# Nanobody mutations against a putative gamma-glutamylcyclotransferase

The target is a putative gamma-glutamylcyclotransferase from Gammaproteobacteria.

Target sequence: MSPTFVKLTCLAWFETMKHALFAYGTLQLPEMMQRLLGRPVEGVPATLEHYRSGLVARANFPGIVPDPGKTVNGSLLTGFRQEDLRRLDAYEGELYRRIRVEVRLAEPRSQIVKQCWVYCMAHWAQDRVTDTPWTIEWYRQEGAKGRLTYRS

Starting nanobody: EVQLVESGGGLVQAGGSLRLFCAASGFTVSKYHMAWLRQAPGKRREWVATIISVGITFYADSVKDRFTISRDNAKNTVSLQMNSLKPEDTAIYFCARILTGFFSDDPPNYAYWGQGTQVTVSS

In silico complex, binder last:
Amino acid sequence: MSPTFVKLTCLAWFETMKHALFAYGTLQLPEMMQRLLGRPVEGVPATLEHYRSGLVARANFPGIVPDPGKTVNGSLLTGFRQEDLRRLDAYEGELYRRIRVEVRLAEPRSQIVKQCWVYCMAHWAQDRVTDTPWTIEWYRQEGAKGRLTYRS
Amino acid sequence: EVQLVESGGGLVQAGGSLRLFCAASGFTVSKYHMAWLRQAPGKRREWVATIISVGITFYADSVKDRFTISRDNAKNTVSLQMNSLKPEDTAIYFCARILTGFFSDDPPNYAYWGQGTQVTVSS
């Protein structure tokens, strides 16, 4: 591993350095990244601690909020430039805020921790995250077709 | 004051085409996510298409390859070109400003929507 000085210098000289994002919702879909960025983005399984996820009330997409002791399963995606992040910010809109977090990679059996971006609920919208799980399978079968399957 | 006014609806034969328009006032459409929704009699409101602020578009499976959402920034309008229309497309169509790329019909997730325009497709 390079010295700390070399890493800091590299970050300063490469402002276009690739960014990482923890995705737990629709950004995990290769077809979504193809539409947003013009290319698919593959990821590796990862977990985010001290957050919980759920279907956003009356929506077809999930959100996360802080919740000590809970975990969120998802994917660590890499290779984003700042321009890509601008497009992802536009897609997520006003309902989310992008923050820095640490995630743990699921495999191999190492405890590798990576810093990355994540989209969590805007402070004003945190109460909209329900206890209903969101899954890619549900999204493909129901959510992507504009149906709201848990509305009361 | 934000307003959205839909127009362009009407009666059309199956297989025909129709173009809907949404005139926006009180905000710049290109800075927000805009969507078309529809509601058939006795049915729940259904998402049709979205154009997000950077110009990327999304479509419901039922209308993909037949409908095209677009916008005209000079006129501050959003349009929905509907081709190969089917009787199942019969509905009131609404234009909406939404908070995120996909959006529910729940008011907290929509900033505004219009009064709607009727589209009737006959065989």
């Amino acid at each position: 591993m390079s010295p700390t000085f070399v890493k800091l210098t590299c970050l300063a000289w490469f402002e276009t350095m690739k960014h990482a994002l923890f995705a737990y919702g629709t950004l995990q879909l290769p077809e979504m990244m193809q539409r947003l960025l013009g290319r698919p983005v593959e990821g590796v399984p990862a977990t985010l601690e001290h957050y919980r996820s759920g279907l956003v009330a009356r929506a077809n997409f999930p959100g996360i909020v802080p919740d000590p002791g809970k975990t969120v399963n998802g994917s660590l995606l890499t290779g984003f430039r700042q321009e890509d992040l601008r497009r992802l910010d536009a897609y997520e809109g006003e309902l989310y805020r992008r923050i820095r977090v640490e995630v743990r990679l699921a495999e191999p059996r190492s405890q590798i921790v990576k810093q990355c971006w994540v989209y969590c609920m805007a402070h004003w919208a945190q109460d909209r995250v329900t206890d209903t799980p969101w899954t890619i399978e549900w999204y493909r079968q129901e959510g992507a077709k504009g149906r709201l399957t848990y509305r009361s | 004051e934000v307003q959205l006014v839909e127009s362009g609806g009407g009666l059309v034969q199956a297989g025909g085409s129709l173009r809907l328009f949404c005139a926006a006032s009180g905000f710049t459409v290109s800075k927000y996510h805009m969507a078309w929704l529809r509601q058939a009699p006795g049915k729940r409101r259904e998402w049709v298409a979205t154009i997000i602020s950077v110009g990327i578009t999304f479509y419901a499976d039922s209308v993909k390859d037949r409908f095209t959402i677009s916008r005209d920034n000079a006129k501050n309008t959003v349009s929905l070109q509907m081709n190969s229309l089917k009787p199942e497309d019969t509905a009131i169509y609404f234009c909406a400003r939404i908070l995120t790329g996909f959006f529910s019909d729940d008011p907290p997730n929509y900033a505004y929507w219009g009064q709607g325009t009727q589209v009737t497709v006959s065989s």

All structures and binding outcomes here are computed predictions, not measurements.

## Design 1: D106Q

What happens when D106Q removes a negative charge from the nanobody's CDR3?

Result: Predicted affinity holds roughly steady, and the starting sequence remains the working design. D106 rests against target R58 and forms a salt bridge with it. Glutamine keeps the packing without the charge pair, while the pose shifts and binder I52 leaves target Y91. The salt bridge appears dispensable.

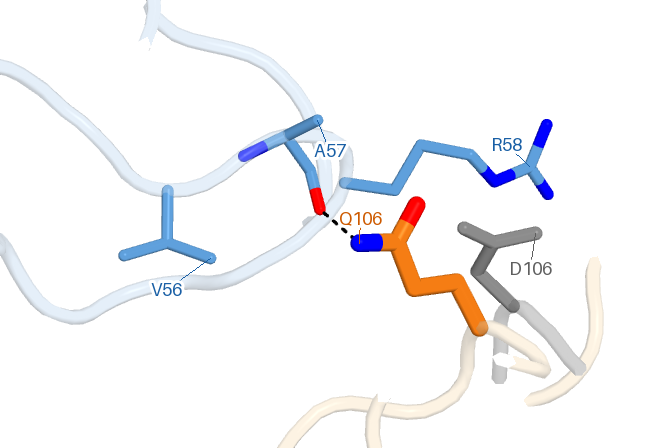
D106Q near target A57 and R58, with the old side chain gray, the new one orange and target residues blue. The close-ups each come from a single predicted structure, whose polar contacts are dashed; only those that persist from model to model count as bonds in the text.

## Design 2: F58W

How does the interface respond to a larger CDR2 ring, F58W?

Result: The design is predicted to bind about as well, so F58 stays. Phenylalanine lies against target helix residues M32, R35, L36 and Y91. Tryptophan retains only R35 and L36, and binder I52 loses target Y91. This patch seems to accept either aromatic without rewarding extra size.

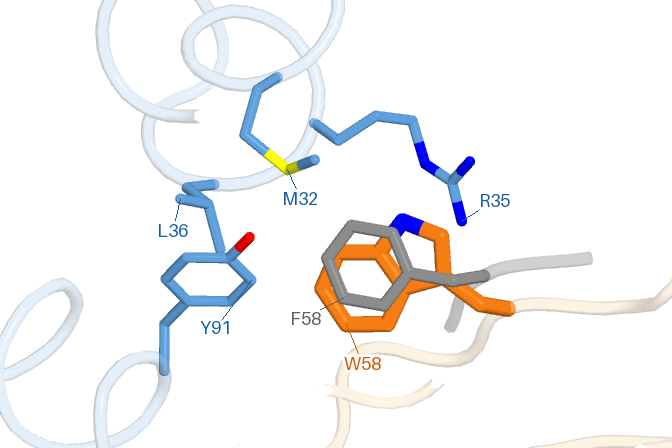
F58W beside target M32, R35, L36 and Y91.

## Design 3: I98G and F103E

What follows when I98G and F103E replace two hydrophobic CDR3 residues?

Result: Predicted affinity rises, and this becomes the working design. I98 has no consistent target contact, and G98 only grazes target E94. F103 merely brushes target F61, whereas E103 settles against target R147, whose positive charge may suit it.

The pose shifts, and binder L99 gains a main-chain hydrogen bond with target L95. Glycine's flexibility may allow that pairing, but neither mutation can be credited alone.

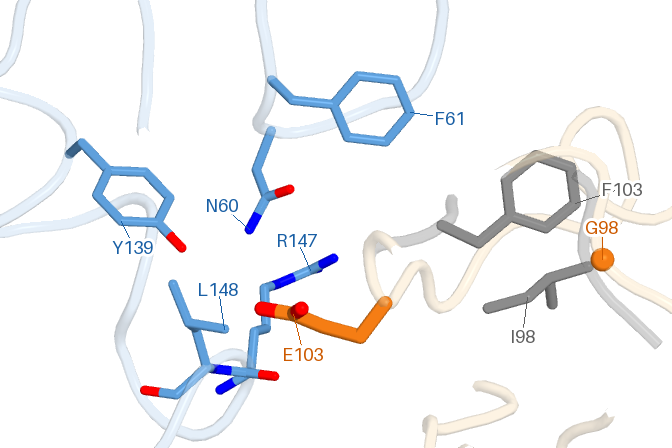
F103E and I98G, with target N60, F61, Y139, R147 and L148.

## Design 4: N109D

What does N109D do by turning a CDR3 amide into an acid?

Result: The modelled interface deteriorates, and N109 is retained. Asparagine hydrogen-bonds to the backbone of target R58. Aspartate, whose side chain cannot donate a hydrogen bond, instead forms a salt bridge with target R128. Binder T100 also loses its bond to the backbone of target E92. The new charge pair apparently fails to repay these losses.

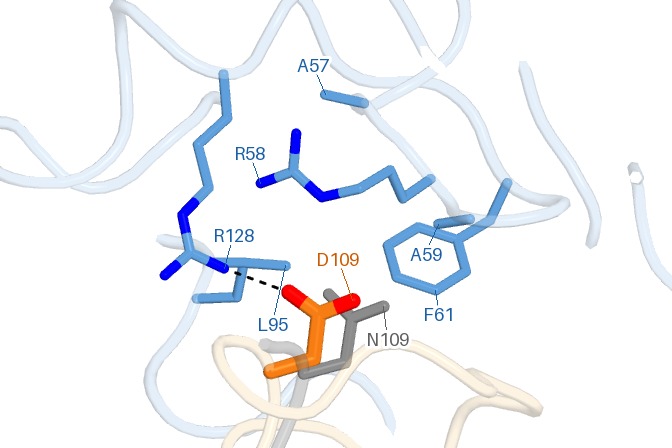
N109D among target R58, A59, F61 and R128.

## Design 5: S53L and G101V

How does the nanobody fare with added bulk from S53L in CDR2 and G101V in CDR3?

Result: It is predicted to bind far worse, and both mutations are dropped. Beforehand, S53 scarcely reaches target A90, while G101 makes a main-chain hydrogen bond with target Y91. The mutant cannot be placed reliably on the target, so there are no new contacts to interpret. Valine may crowd or distort the loop, though S53L could also contribute.

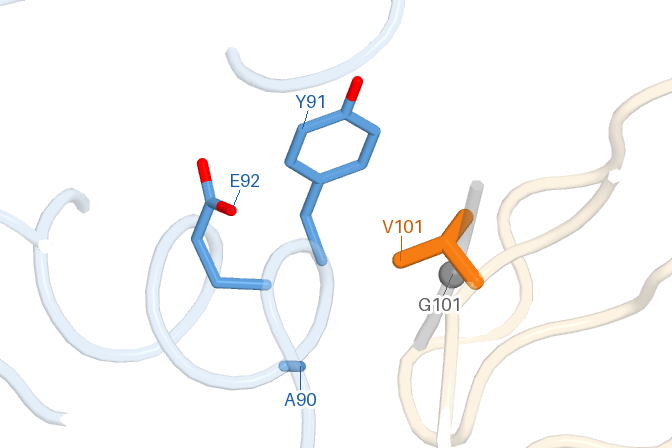
G101V next to target A90, Y91 and E92.

## Design 6: L99Y

What is the effect of placing an aromatic ring in CDR3 with L99Y?

Result: Predicted binding hardly changes, and the working design keeps L99. Both residues lean on target W124 and hydrogen-bond, backbone to backbone, with target E94 and L95. Binder H33 picks up a contact with target G93. Main-chain bonds need no particular side chain, which may explain the tolerance.

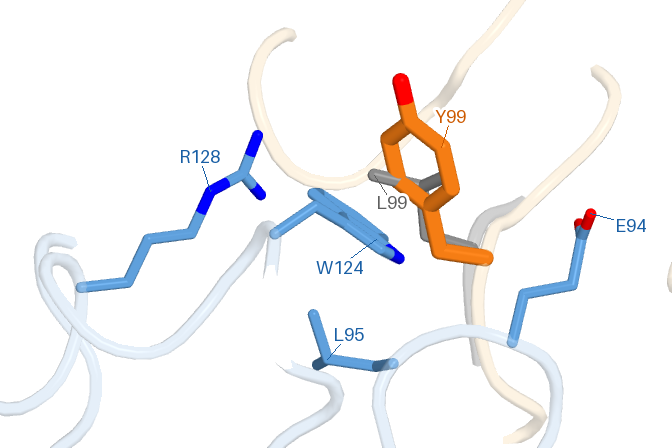
L99Y with target E94, L95, W124 and R128.

## Design 7: D106W

What comes of exchanging a small CDR3 acid for a large ring in D106W?

Result: The modelled interface is about as good as before, and D106 stays. Tryptophan gives up the salt bridge to target R58 but lies across both A57 and R58. Elsewhere, binder F102 loses touch with target T26. As with glutamine, contact with this loop seems sufficient without a negative charge.

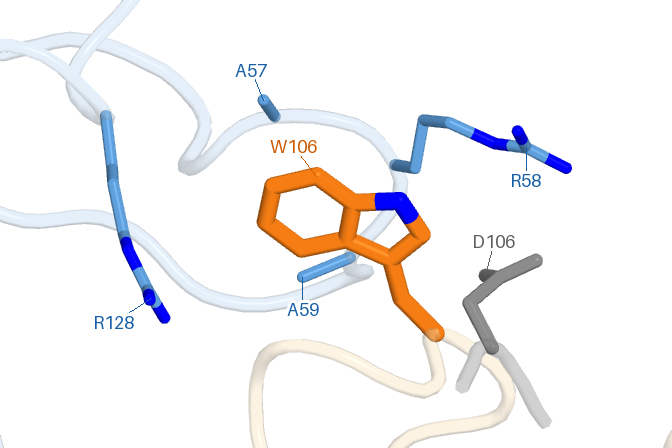
D106W alongside target A57, R58, A59 and R128.

## Design 8: T100D and F102Y

How do T100D and F102Y, which add a charge and a ring hydroxyl to CDR3, act together?

Result: The pair is predicted to diminish binding, leaving the working design unchanged. T100 nestles against target F61 and L95 and hydrogen-bonds to the backbone of target Y91 and E92. Aspartate keeps only the F61 contact.

F102 touches target T26, F61, Y91 and Y139, while Y102 meets M32 and Y91 and hydrogen-bonds to Y139. Losing threonine's bonds is a plausible cost, but this design cannot separate the mutations.

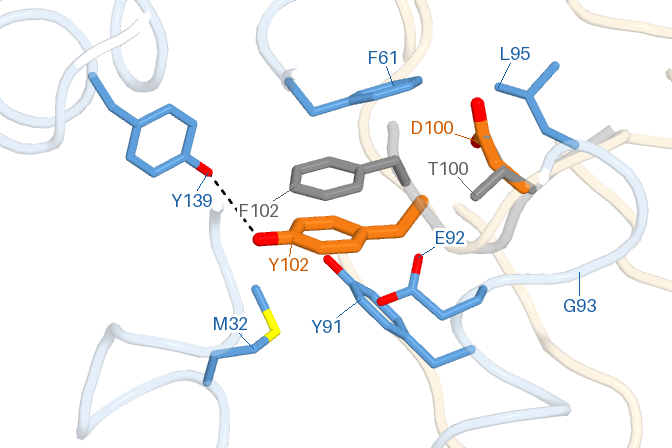
T100D and F102Y amid target M32, F61, Y91, E92, L95 and Y139.

## Design 9: F102Y

What does F102Y do by itself?

Result: It is predicted to boost binding and joins the working design. The ring keeps target F61 and Y91 and trades T26 and Y139 for E92 and Y96. It also hydrogen-bonds to target E92, suggesting that this aromatic patch, with an acid beside it, suits a ring bearing a hydroxyl. The comparison points to T100D as the liability in design 8.

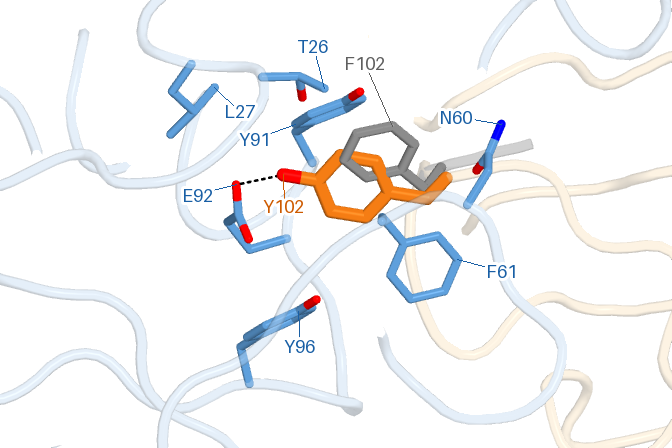
F102Y surrounded by target T26, F61, Y91, E92 and Y96.

## Design 10: G101F

What happens when G101F gives this CDR3 glycine position an aromatic side chain?

Result: Predicted affinity falls sharply, so G101 remains. Phenylalanine presses against target Y91, but glycine's main-chain bond to that residue disappears. Binder T100 and Y102 lose their hydrogen bonds to target E92, and binder L99 stops packing against target E94. New contacts from binder P108 and N109 to target R58 do not compensate. A side chain here probably disturbs the seating of its neighbours.

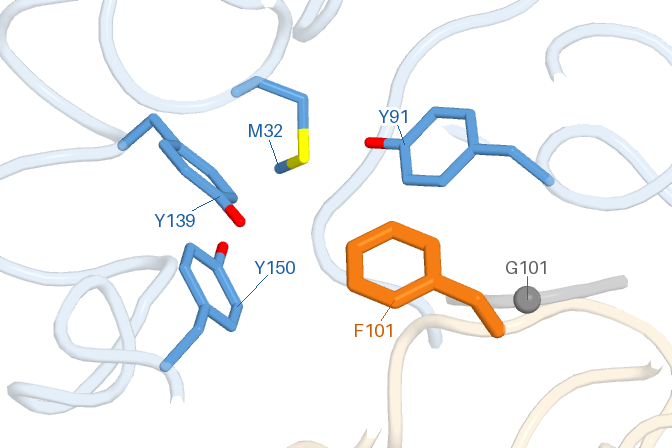
G101F near target M32, Y91, Y139 and Y150.

## Design 11: T100W

How does the much larger side chain of T100W affect the middle of CDR3?

Result: The modelled interface deteriorates greatly, and T100 is kept. Tryptophan still contacts target F61 and L95 but lacks threonine's bond to the backbone of target E92. Binder Y102 loses both target F61 and E92, hydrogen bond included, although binder V54 gains target A90. The site seems to need a small polar residue that leaves room for Y102.

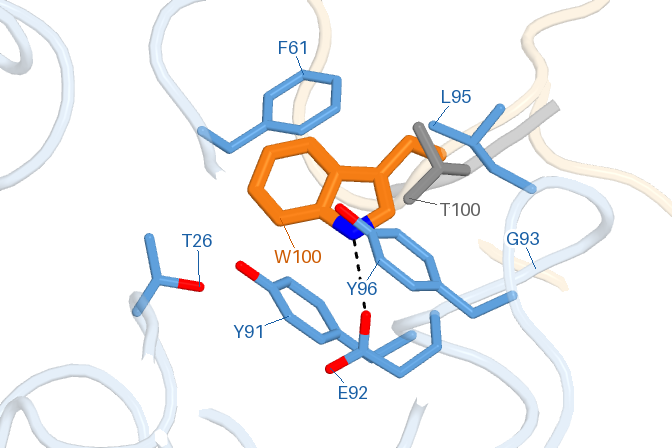
T100W among target F61, Y91, E92, L95 and Y96.

## Design 12: S53M and E103L

What follows from two hydrophobic replacements, S53M in CDR2 and E103L in CDR3?

Result: This design is predicted to bind worse, and neither mutation is carried forward. M53 packs against target A90, which serine only skims. E103 hydrogen-bonds to target N60 and rests on target R147; leucine leaves R147, lying against N60 and bonding to it through the main chain.

Binder framework residue D61 gains packing and a backbone bond with target K145, and binder D105 reaches target L148. Removing the acid near R147 may matter, but the contacts do not clearly explain the decline.

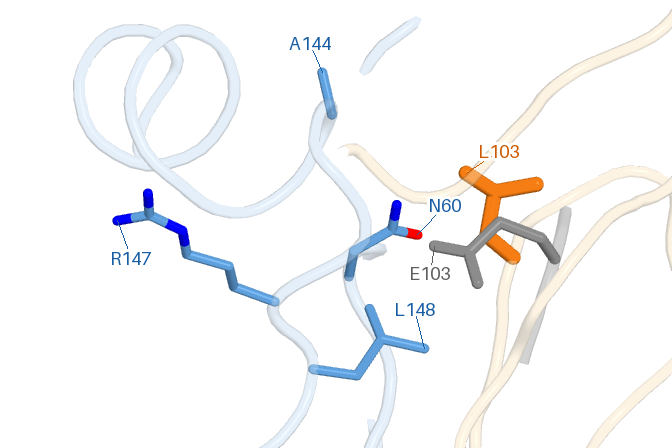
E103L with target N60, A144, R147 and L148.

## Design 13: T100R and D106N

How does binding respond when T100R and D106N make CDR3 more positive?

Result: Predicted affinity falls, and the working design stands. Arginine forms a salt bridge with target E92, hydrogen-bonds to T26 and contacts F61, Y91 and Y96, but gives up threonine's L95 contact and E92 backbone bond. N106 stays against target R58, replacing the salt bridge with a bond to its backbone.

Binder Y32 gains target E94, binder V54 gains target A90, and binder H33 shifts its packing from target Y91 to A90. Binder Y102 loses target F61 and its hydrogen bond to E92. Since position 106 tolerates other residues, T100R is the likelier cause, though it is not tested alone.

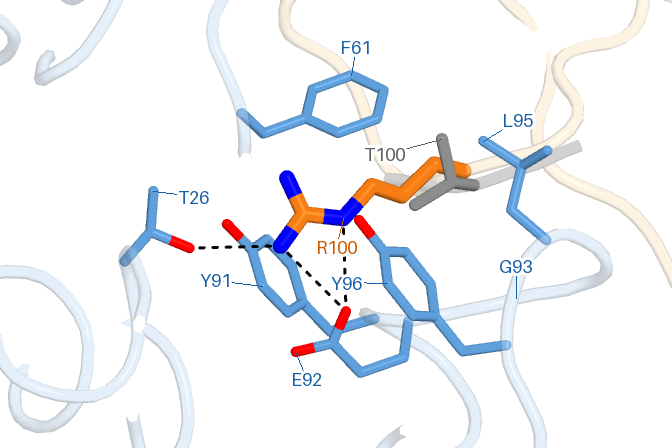
T100R beside target T26, F61, Y91, E92 and Y96.

## Design 14: H33N

What is the effect of H33N, which swaps a CDR1 ring for a smaller amide?

Result: The modelled interface improves greatly, and H33N enters the working design. Histidine sits against target Y91 and hydrogen-bonds to the backbone of A90 and Y91. Asparagine keeps only the A90 bond.

The gains lie elsewhere: binder T100 bonds to the backbone of target Y91, binder V54 meets target A90, and binder P108 meets target R58. The smaller residue may let the surrounding loops settle more snugly.

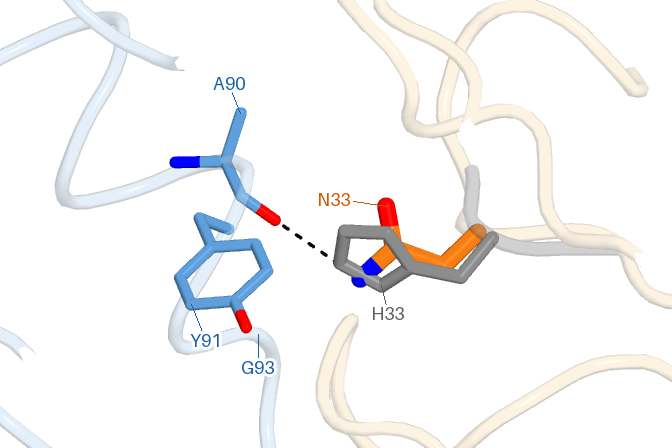
H33N next to target A90, Y91 and G93.

## Design 15: L99F

How does phenylalanine compare with leucine in the CDR3 mutation L99F?

Result: Predicted affinity stays about level, and L99 is retained. The main-chain bonds to target E94 and L95 persist, as does contact with target W124, while other packing moves from E94 to L95. As with tyrosine, the ring appears to add little.

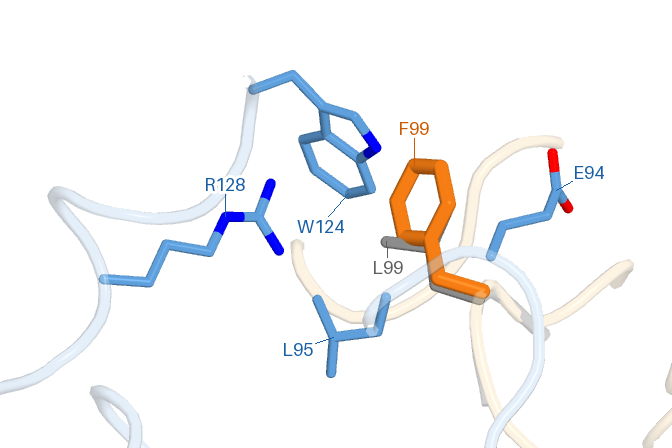
L99F near target E94, L95, W124 and R128.

## Design 16: L99I

What happens when L99I moves the side-chain branch closer to the backbone?

Result: The design is predicted to bind much the same, so leucine stays. Isoleucine preserves the backbone pairing with target E94 and L95 but rests on L95 instead of E94 and W124. Binder E103 gains a salt bridge to target R147, while binder T100 loses its bond to target Y91 and binder P108 leaves target R58. Even the W124 contact seems optional.

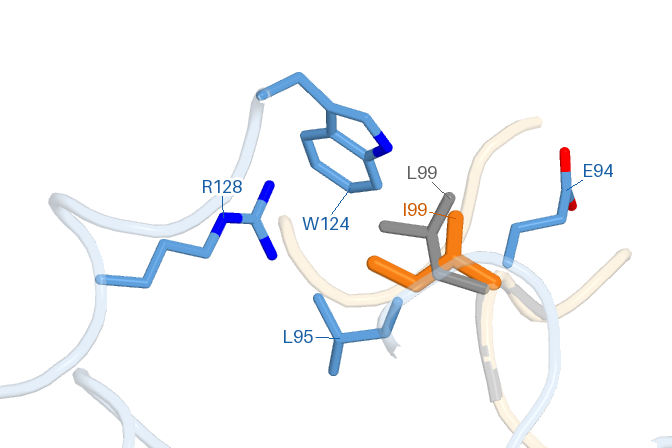
L99I alongside target E94, L95, W124 and R128.

## Design 17: G101L

How does the working design respond to an aliphatic CDR3 side chain from G101L?

Result: The mutation is predicted to diminish binding severely and is not kept. Leucine retains the main-chain bond to target Y91 and adds packing there, and binder N109 gains a hydrogen bond to target R128. However, binder T100 loses its bond to the Y91 backbone, and binder Y102 loses its packing and hydrogen bond with target E92. Bulk at 101 again appears to unsettle the adjacent residues.

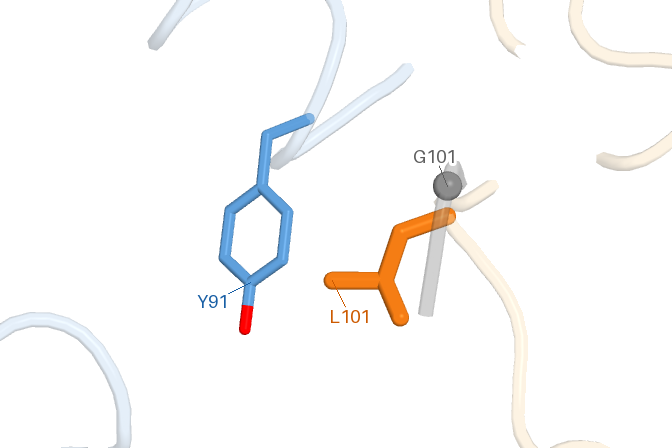
G101L beside target Y91.

## The best design

Design 14 ranks highest. It carries H33N, I98G, F102Y and F103E, has a confidently modelled interface, and is predicted to bind far better than the start.

Final sequence: EVQLVESGGGLVQAGGSLRLFCAASGFTVSKYNMAWLRQAPGKRREWVATIISVGITFYADSVKDRFTISRDNAKNTVSLQMNSLKPEDTAIYFCARGLTGYESDDPPNYAYWGQGTQVTVSS

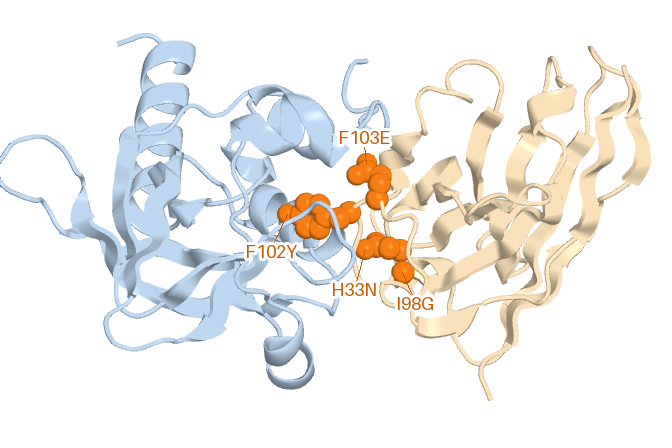
The whole final complex, with the target pale blue, the binder pale orange and side chains that differ from the start as orange spheres.

## What this target wants from a binder

The predictions favor a CDR3 that hydrogen-bonds along the target backbone between Y91 and L95. Binder positions 99 to 102 carry this core: a hydrophobic or aromatic residue at 99, a small hydroxyl-bearing threonine at 100, glycine at 101, and a tyrosine at 102 that reaches target E92.

Around it, they favor a compact asparagine at binder position 33, facing target A90, and asparagine over aspartate at 109. Binder G98 and E103 are supported as a pair. Position 58 accepts phenylalanine or tryptophan against target R35 and L36, and position 106 accepts aspartate, glutamine or tryptophan against target R58.

The models argue against adding a side chain at 101, placing bulk or charge at 100, and combining S53M with E103L. Extra contacts are not expected to help when they cost the hydrogen bonds from binder T100 and Y102 to target E92.